# Shaping a minibinder for a phosphate ABC transporter protein

Our target was the phosphate ABC transporter substrate-binding protein from a Bdellovibrionales bacterium.

Target sequence, possibly a single domain: MNKVSLFVSLILGVLVYGGADSSALAQEKFVLVVNAKNSVTQVDSGIAKDIYFGRKLFWESGVKIRPALLDQKNPVTSSFLSGCLDTETSRYLAFWRRRLFSGRGVPPKQFQSEKELLEFVSQNEGAIAVVSTPPSGQAASQLKVIPLSN

Starting minibinder, 65 residues: SEEEERDERLIKELKQTLENRTDPEDIRGVLEFYLSFGNISDPEAYQRMTRAAQEAIRRVEEAAQ

Structure prediction before any mutation:
């Protein structure tokens, strides 16, 4: 194998590794959404953990928090679990199994589609959810995107 | 089978978890968790879990009357 053949193979291998894998697979993008009537303006990662592990049950307004997620097969959910909650799907489900068994809390409601999830948020003042992209169109008027801060 | 034994364990756990719940919304949330967590595909197991939650809701509603 000559130098030109080896060099071409390395460039192709590098392009395959570097171009597609590092940016596309690092983490799925996610956005936090609440009901438009909810006065919350931001959620830091500590508050998000308290919400999604069932430690915080009420917004500052006194409205009950209703956490929601896309189902466990959705990469948006796994990205949120790893990126924000510092966990992963199997450990998160095991946590809720133990917590439910002790008689405390209710896990986030799960949805198979973003449409159903966003309908839930639009209909429930205390709802918070995680989606892949900011909602648009007429549905966006009933929803509010909030930043996740550290 | 292993899956049938797992389903039986999850059904028992669900019933125990529901014993002290007093809010129908919580009971439905617990049911939804176990159906999803267990990845329940057997129709009989699915129906047994659903009936357990329905019975718990009836218990709570009767106690409120």
């Amino acid at each position: 194998m000559n130098k030109v053949s080896l060099f071409v193979s390395l460039i192709l291998g590098v392009l395959v590794y570097g171009g597609a894998d590092s940016s596309a697979l690092a983490q799925e993008k996610f956005v936090l959404v609440v009901n438009a009537k909810n006065s919350v303006t931001q959620v830091d990662s500590g508050i998000a953990k308290d919400i999604y592990f069932g430690r915080k049950l009420f917004w500052e307004s006194g409205v009950k928090i209703r956490p929601a997620l896309l189902d466990q097969k959705n990469p948006v959910t796994s990205s949120f679990l790893s990126g924000c909650l510092d966990t992963e799907t199997s450990r998160y489900l095991a946590f809720w199994r133990r917590r439910l068994f002790s008689g405390r809390g209710v896990p986030p409601k799960q949805f198979q589609s973003e449409k159903e999830l966003l309908e839930f948020v639009s209909q429930n003042e205390g709802a918070i959810a995680v989606v892949s992209t900011p909602p648009s169109g007429q549905a966006a008027s009933q929803l509010k995107v909030i930043p996740l801060s550290n | 089978s292993e899956e049938e034994e797992r389903d039986e364990r999850l059904i028992k756990e669900l019933k125990q978890t529901l014993e002290n719940r007093t809010d129908p919304e919580d009971i439905r949330g617990v049911l939804e968790f176990y159906l999803s967590f267990g990845n329940i595909s057997d129709p009989e197991a699915y129906q047994r879990m659903t009936r357990a939650a329905q019975e718990a809701i009836r218990r709570v509603e009767e106690a409120a009357q």

Every structure and outcome here was predicted by computation, and none was measured in an experiment.

## Trial 1: L10A + D26E

With L10A + D26E in place, predicted binding was weaker than for the parent sequence, meaning the best design so far, which only an improvement replaced. In binder helix 1, Leu10 had grazed target Arg97. In helix 2, Asp26 had paired with target Lys64 and rested against Val106. The variant could not be placed reliably, so we could not tell which mutation mattered.

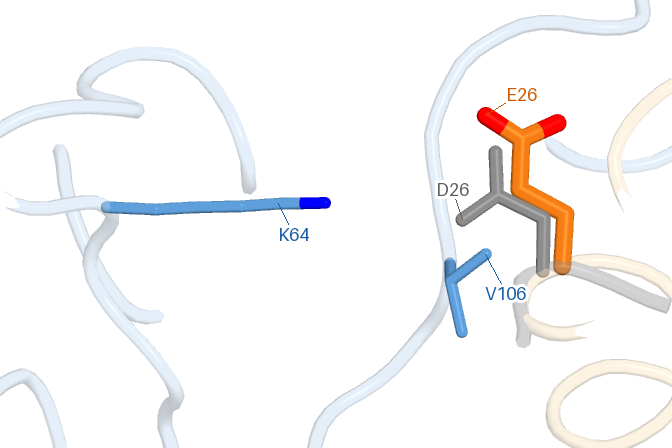
D26E beside target Lys64 and Val106, with the old side chain gray, the new one orange and target residues blue. The close-ups each come from a single predicted structure, whose polar contacts are dashed; a bond that most other predictions lack is treated as absent in the text.

## Trial 2: S36N

The S36N variant was predicted to bind about as well as the parent sequence, which stayed. On helix 2, serine had only brushed target Gln72 and Gln110, and asparagine merely brushed Gln110.

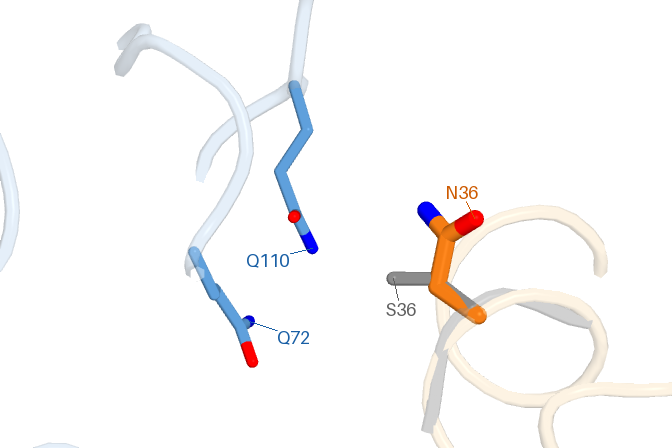
S36N near target Gln72 and Gln110.

## Trial 3: T17V + R21Y

Checked in silico, T17V + R21Y looked like a large upgrade, and both were kept. On helix 1, valine replaced threonine's hydroxyl with a methyl, retaining target Leu100 and adding Phe101.

In the binder's loop, Tyr21 preserved arginine's contact with target Gly103 and its hydrogen bond to the Gly105 backbone, while also settling against Leu100, Gly105 and Val106. Binder Asn20 gained a hydrogen bond to the target's Phe101 backbone. Together, the mutations plausibly covered this nonpolar patch better.

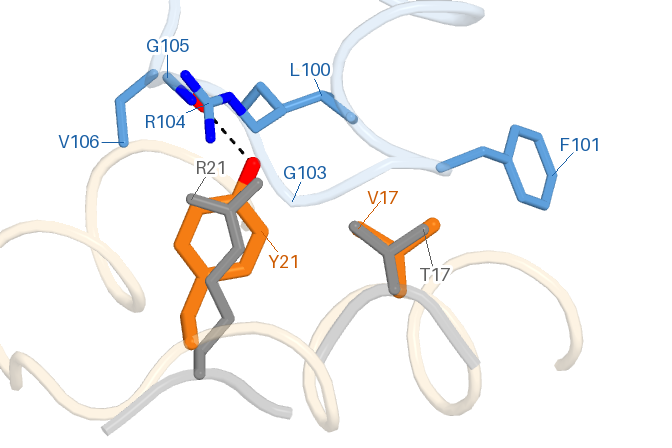
T17V + R21Y with target Leu100, Phe101 and Gly103 through Val106.

## Trial 4: V17W

With V17W in place, modelled binding was far weaker than for the parent sequence. Valine had nestled against target Leu100 and Phe101, whereas tryptophan left no dependable bound arrangement. Its double ring was probably too bulky there.

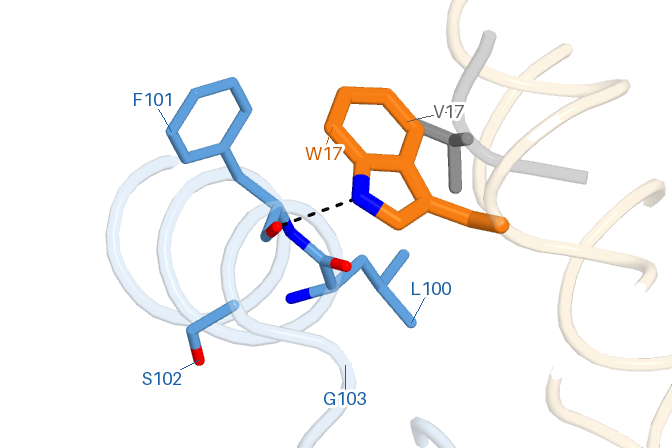
V17W beside target Leu100 through Gly103.

## Trial 5: V17W + Y21L

The V17W + Y21L variant was a far worse predicted binder than the parent sequence. This time Trp17 found a place against target Trp96, Leu100 and Pro107, but left Phe101. Binder Leu21 only skimmed target Val106, and the hydrogen bonds to the Gly105 and Phe101 backbones disappeared. The new packing apparently could not make up for those losses.

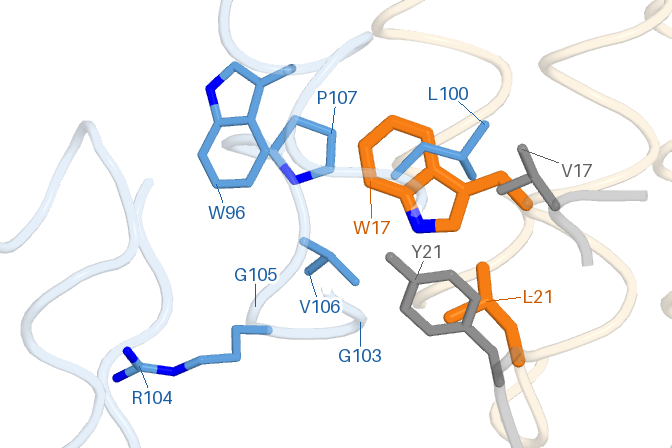
V17W + Y21L with target Trp96, Leu100 and Gly103 through Pro107.

## Trial 6: N20K + F37L

Computationally, N20K + F37L looked like an upgrade, and it became the parent sequence. On helix 1, Lys20 kept the hydrogen bond to the target's Phe101 backbone, and its longer chain also lay against Phe101 and Gly103. On helix 2, Leu37 met target Leu93 and Arg97 just as phenylalanine had. The added packing may have helped, although neither mutation was tested alone.

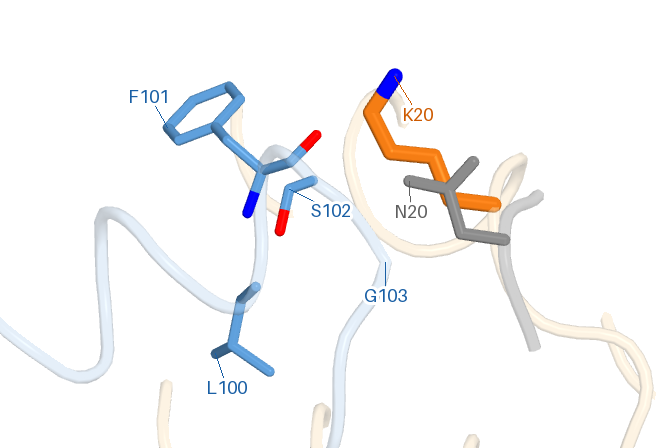
N20K beside target Leu100 through Gly103.

## Trial 7: Y21I + D26V

With Y21I + D26V, binding was expected to be far weaker than for the parent sequence. Val26 still touched target Val106, but binder Ile21 made no lasting contact, and Lys20 lost its packing too. Isoleucine has neither tyrosine's reach nor its hydroxyl, which could explain the lost hydrogen bond to target Gly105.

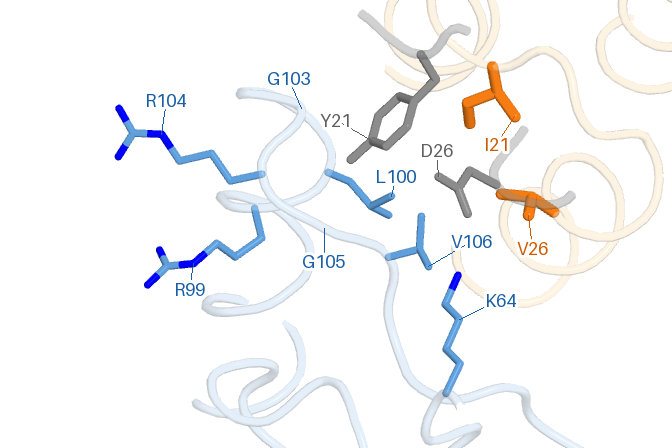
Y21I + D26V with target Lys64, Leu100 and Gly103 through Val106.

## Trial 8: G29I

The G29I variant was a better predicted binder than the parent sequence and replaced it. Glycine, on helix 2, had scarcely reached target Val106, whereas isoleucine pressed against Pro107. Binder Lys20 also picked up target Ser102. Here we could credit a single mutation, which probably filled a gap beside the target loop and may also have steadied the helix.

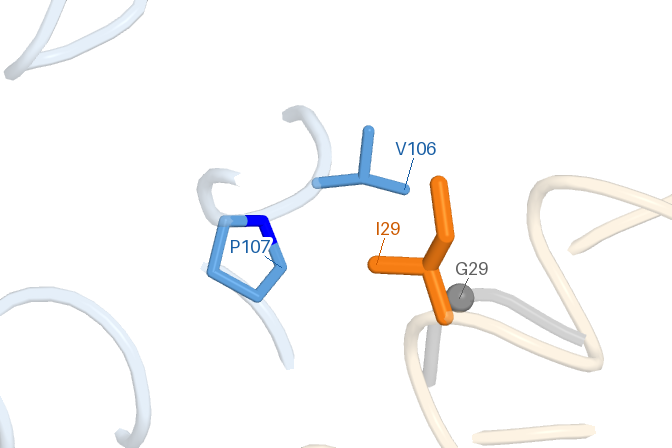
G29I beside target Val106 and Pro107.

## Trial 9: K20N + S36E

In silico, K20N + S36E looked like a wash and was not kept. Asn20 hydrogen-bonded to the backbones of target Leu100 and Phe101 but gave up packing against Phe101 and Ser102. Binder Glu36 reached target Gln72, yet brought its negative charge near Asp71. Gains and costs may have cancelled.

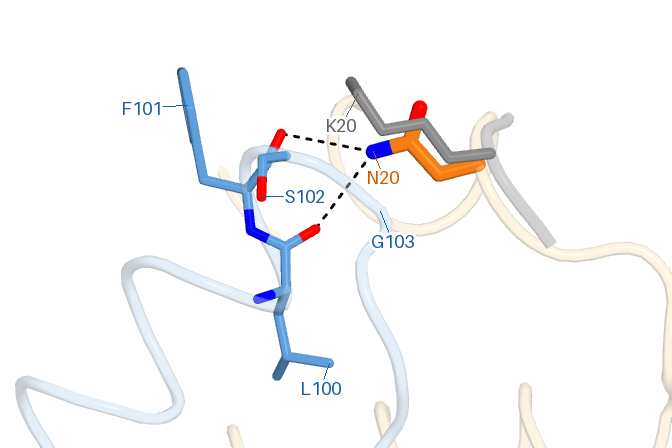
K20N beside target Leu100 through Gly103.

## Trial 10: E19K + Y21M + S36N

With E19K + Y21M + S36N in place, predicted binding was about the same, so the parent sequence stayed. Binder position 19 made no stable contact either way. Met21 lost nearly all of tyrosine's interactions, and Lys20 lost its packing.

Asn36, however, now lay against target Gln110 and hydrogen-bonded to it, while its own backbone bonded to target Gln72. That may have offset the loss of tyrosine.

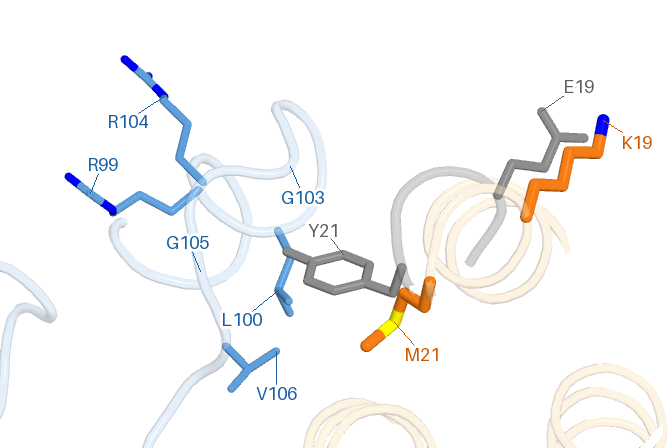
E19K + Y21M with target Arg99, Leu100 and Gly103 through Val106.

## Trial 11: E32I + S36N + L37M

The E32I + S36N + L37M variant was computed to bind better than the parent sequence, and all three helix 2 mutations were carried forward. Ile32 traded a salt bridge with target Lys109 for packing against Gln110. Binder Asn36 again engaged target Gln72 and Gln110, while binder Met37 kept target Arg97 but released Leu93.

Ile32 and Asn36 thus converged on one target glutamine, whose methylenes can accept packing and whose amide can hydrogen-bond. That was a plausible source of the gain, though the individual contributions remained unresolved.

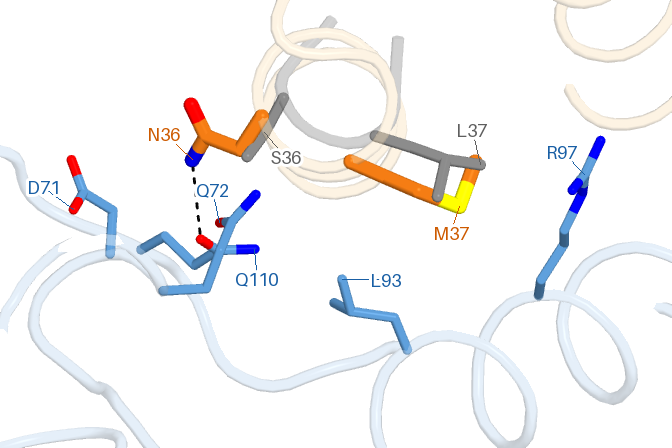
S36N + L37M with target Asp71, Gln72, Leu93, Arg97 and Gln110.

## Trial 12: L10F

Checked by computation, L10F looked neutral and was set aside. Like leucine, the larger ring only grazed target Arg97, suggesting a position at the rim of the interface.

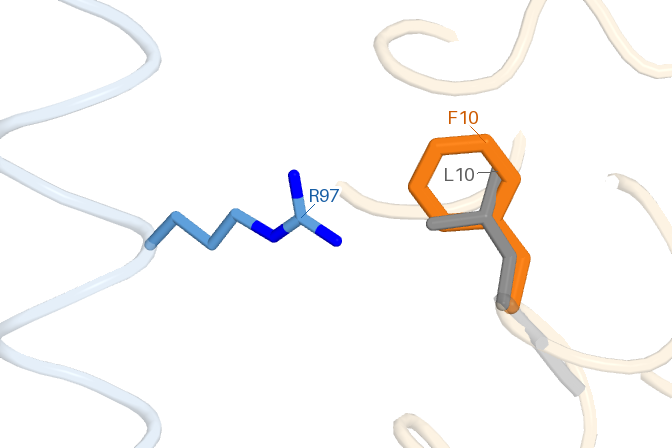
L10F near target Arg97.

## Trial 13: Y21V + I29W + N36Y

With Y21V + I29W + N36Y, modelled binding was far weaker than for the parent sequence. Val21 lost hold of the target, and Trp29 left target Val106 and Pro107, lying against Lys109 and Phe111. Binder Tyr36 spread across target Asp71, Gln110 and Gln112 but lost the hydrogen bond to Gln110. The new rings apparently could not compensate for a looser grip around target Val106.

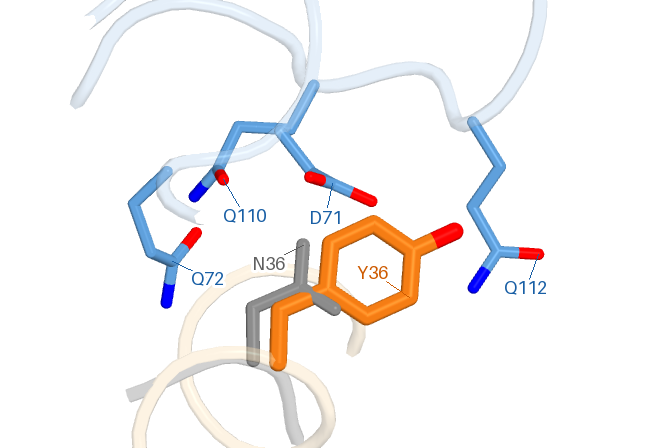
N36Y with target Asp71, Gln72, Gln110 and Gln112.

## Trial 14: K20H

The K20H variant was about as good a predicted binder as the parent sequence, so lysine stayed. Histidine kept target Ser102 and Gly103 and exchanged packing against Phe101 for a hydrogen bond to its backbone, seemingly an even trade.

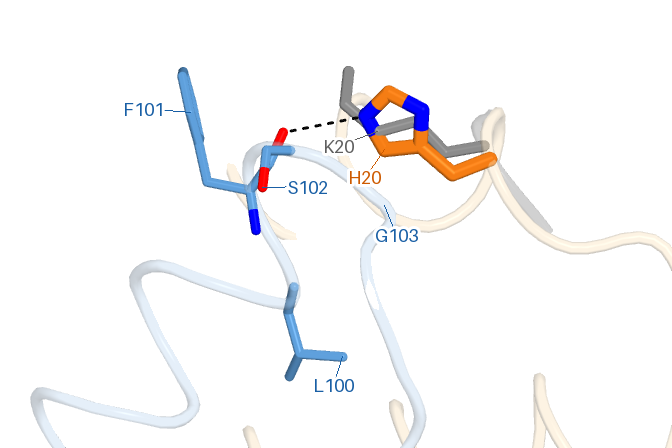
K20H beside target Leu100 through Gly103.

## Trial 15: E13D + E25I

In silico, E13D + E25I looked like a downgrade from the parent sequence. On helix 1, the shorter Asp13 kept both the salt bridge to target Arg97 and the contact with Phe101. On helix 2, Ile25 forfeited the salt bridge to target Lys109 and hardly reached Arg66. Losing an acid near these basic residues was a likely cost, though shortening position 13 could have contributed.

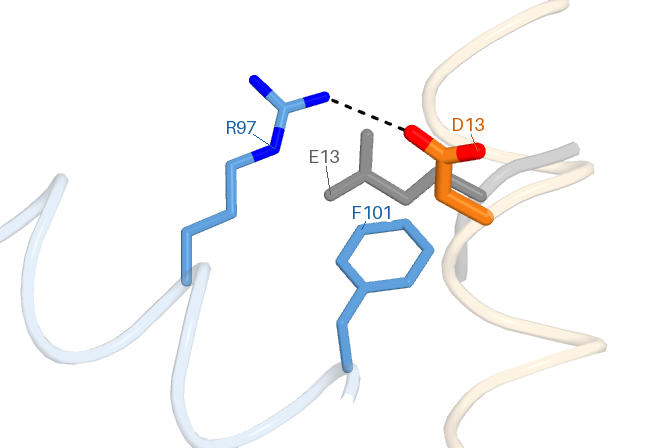
E13D beside target Arg97 and Phe101.

## Trial 16: Q16I + N36S

With Q16I + N36S in place, expected binding roughly matched that of the parent sequence, which was retained. On helix 1, Ile16 leaned on target Phe101, which glutamine had only skimmed. Binder Ser36 preserved the hydrogen bonds to target Gln72 and Gln110 but lost packing against Gln110, perhaps balancing that gain.

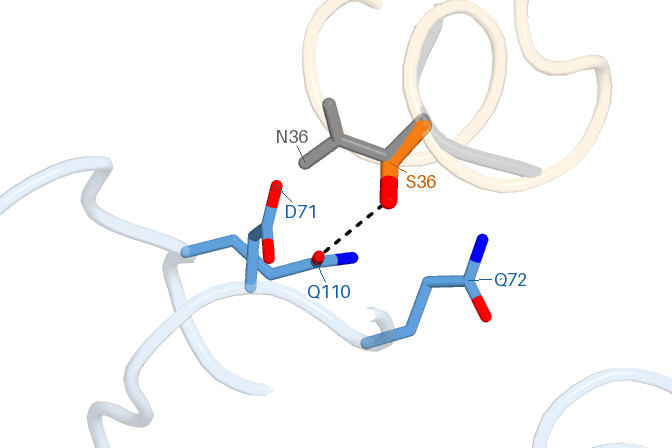
N36S with target Asp71, Gln72 and Gln110.

## Trial 17: Q16W + N36Q

The Q16W + N36Q variant was predicted to bind about as well as the parent sequence and was not adopted. Trp16 rested on target Phe101, while binder Gln36 added contact with target Asp71 but lost the hydrogen bond to Gln110. Again, extra packing at position 16 brought no net benefit alongside a change at 36.

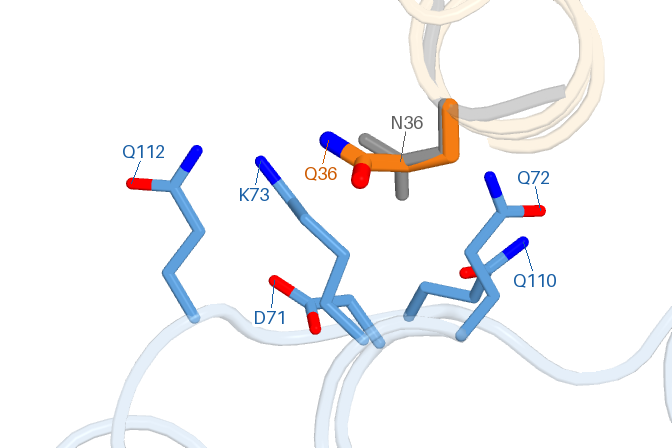
N36Q with target Asp71, Gln72, Lys73, Gln110 and Gln112.

## Trial 18: E13M + F33R

Computationally, E13M + F33R looked like a large downgrade from the parent sequence, with no trustworthy placement on the target. Phe33, on helix 2, had sat among target Leu93, Trp96, Arg97, Leu100 and Pro107. Arginine would bring positive charge into that largely hydrophobic site, while Met13 could not form glutamate's salt bridge to target Arg97. Either change could have hurt.

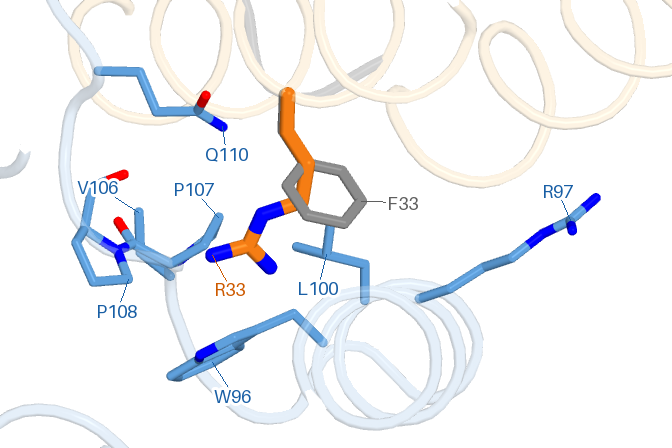
F33R, laid onto the parent sequence's pose, with target residues including Trp96, Arg97, Leu100 and Pro107.

## Trial 19: D26E + I29A

With D26E + I29A in place, predicted binding was weaker than for the parent sequence. Glu26 kept target Val106 and gained a salt bridge to Lys64. But binder Ala29 scarcely reached target Val106 and Pro107 and lost Lys109. In keeping with trial 8, the missing bulk probably outweighed any benefit from the new charge pair.

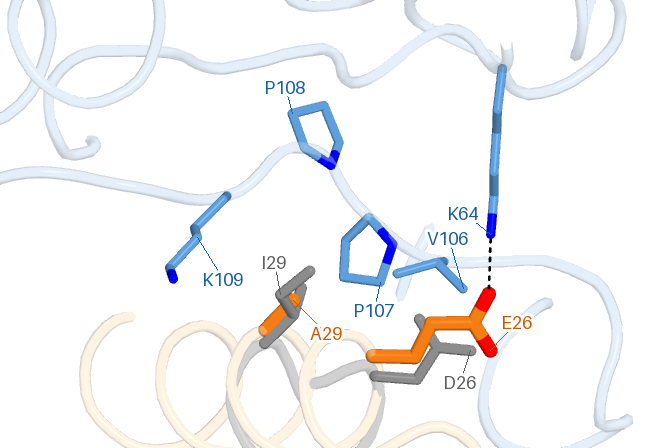
D26E + I29A with target Lys64 and Val106 through Lys109.

## What this target wanted from a binder

The best design came from trial 11 and differed from the start by T17V + N20K + R21Y + G29I + E32I + S36N + F37M. It was predicted to bind far better, with a confidently modelled interface.

Final sequence: SEEEERDERLIKELKQVLEKYTDPEDIRIVLIFYLNMGNISDPEAYQRMTRAAQEAIRRVEEAAQ

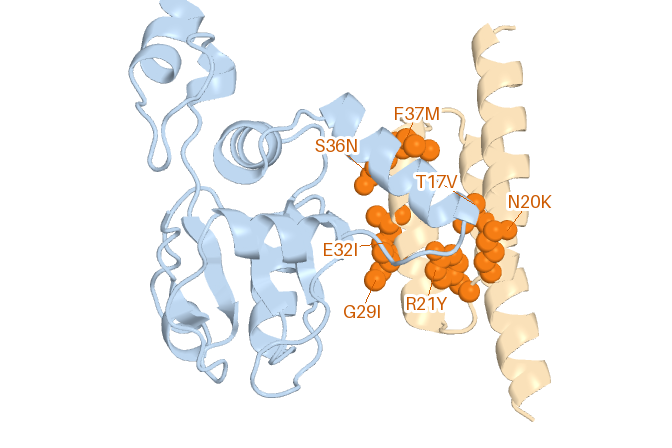
The final complex, with the target pale blue, the binder pale orange and side chains that differ from the start as orange spheres.

The predictions favored nonpolar coverage of the target's helix from Leu93 to Phe101 and of the loop after it. On the binder, that meant a compact valine at 17, a substantial aliphatic side chain at 29, and the original Val30 and Phe33. Tyrosine at 21 combined packing with a hydrogen bond to the target backbone. Variants with leucine, isoleucine or valine there fared far worse and one with methionine held level, always alongside other mutations.

Around this core, the favored design kept acids at 13 and 25, facing target Arg97 and Lys109, and brought binder Ile32 and Asn36 together on target Gln110. Binder positions 20 and 36 tolerated several polar side chains. The predictions argued against tryptophan at 17 and, less directly, against shrinking 29, removing those acids or placing a positive charge at 33.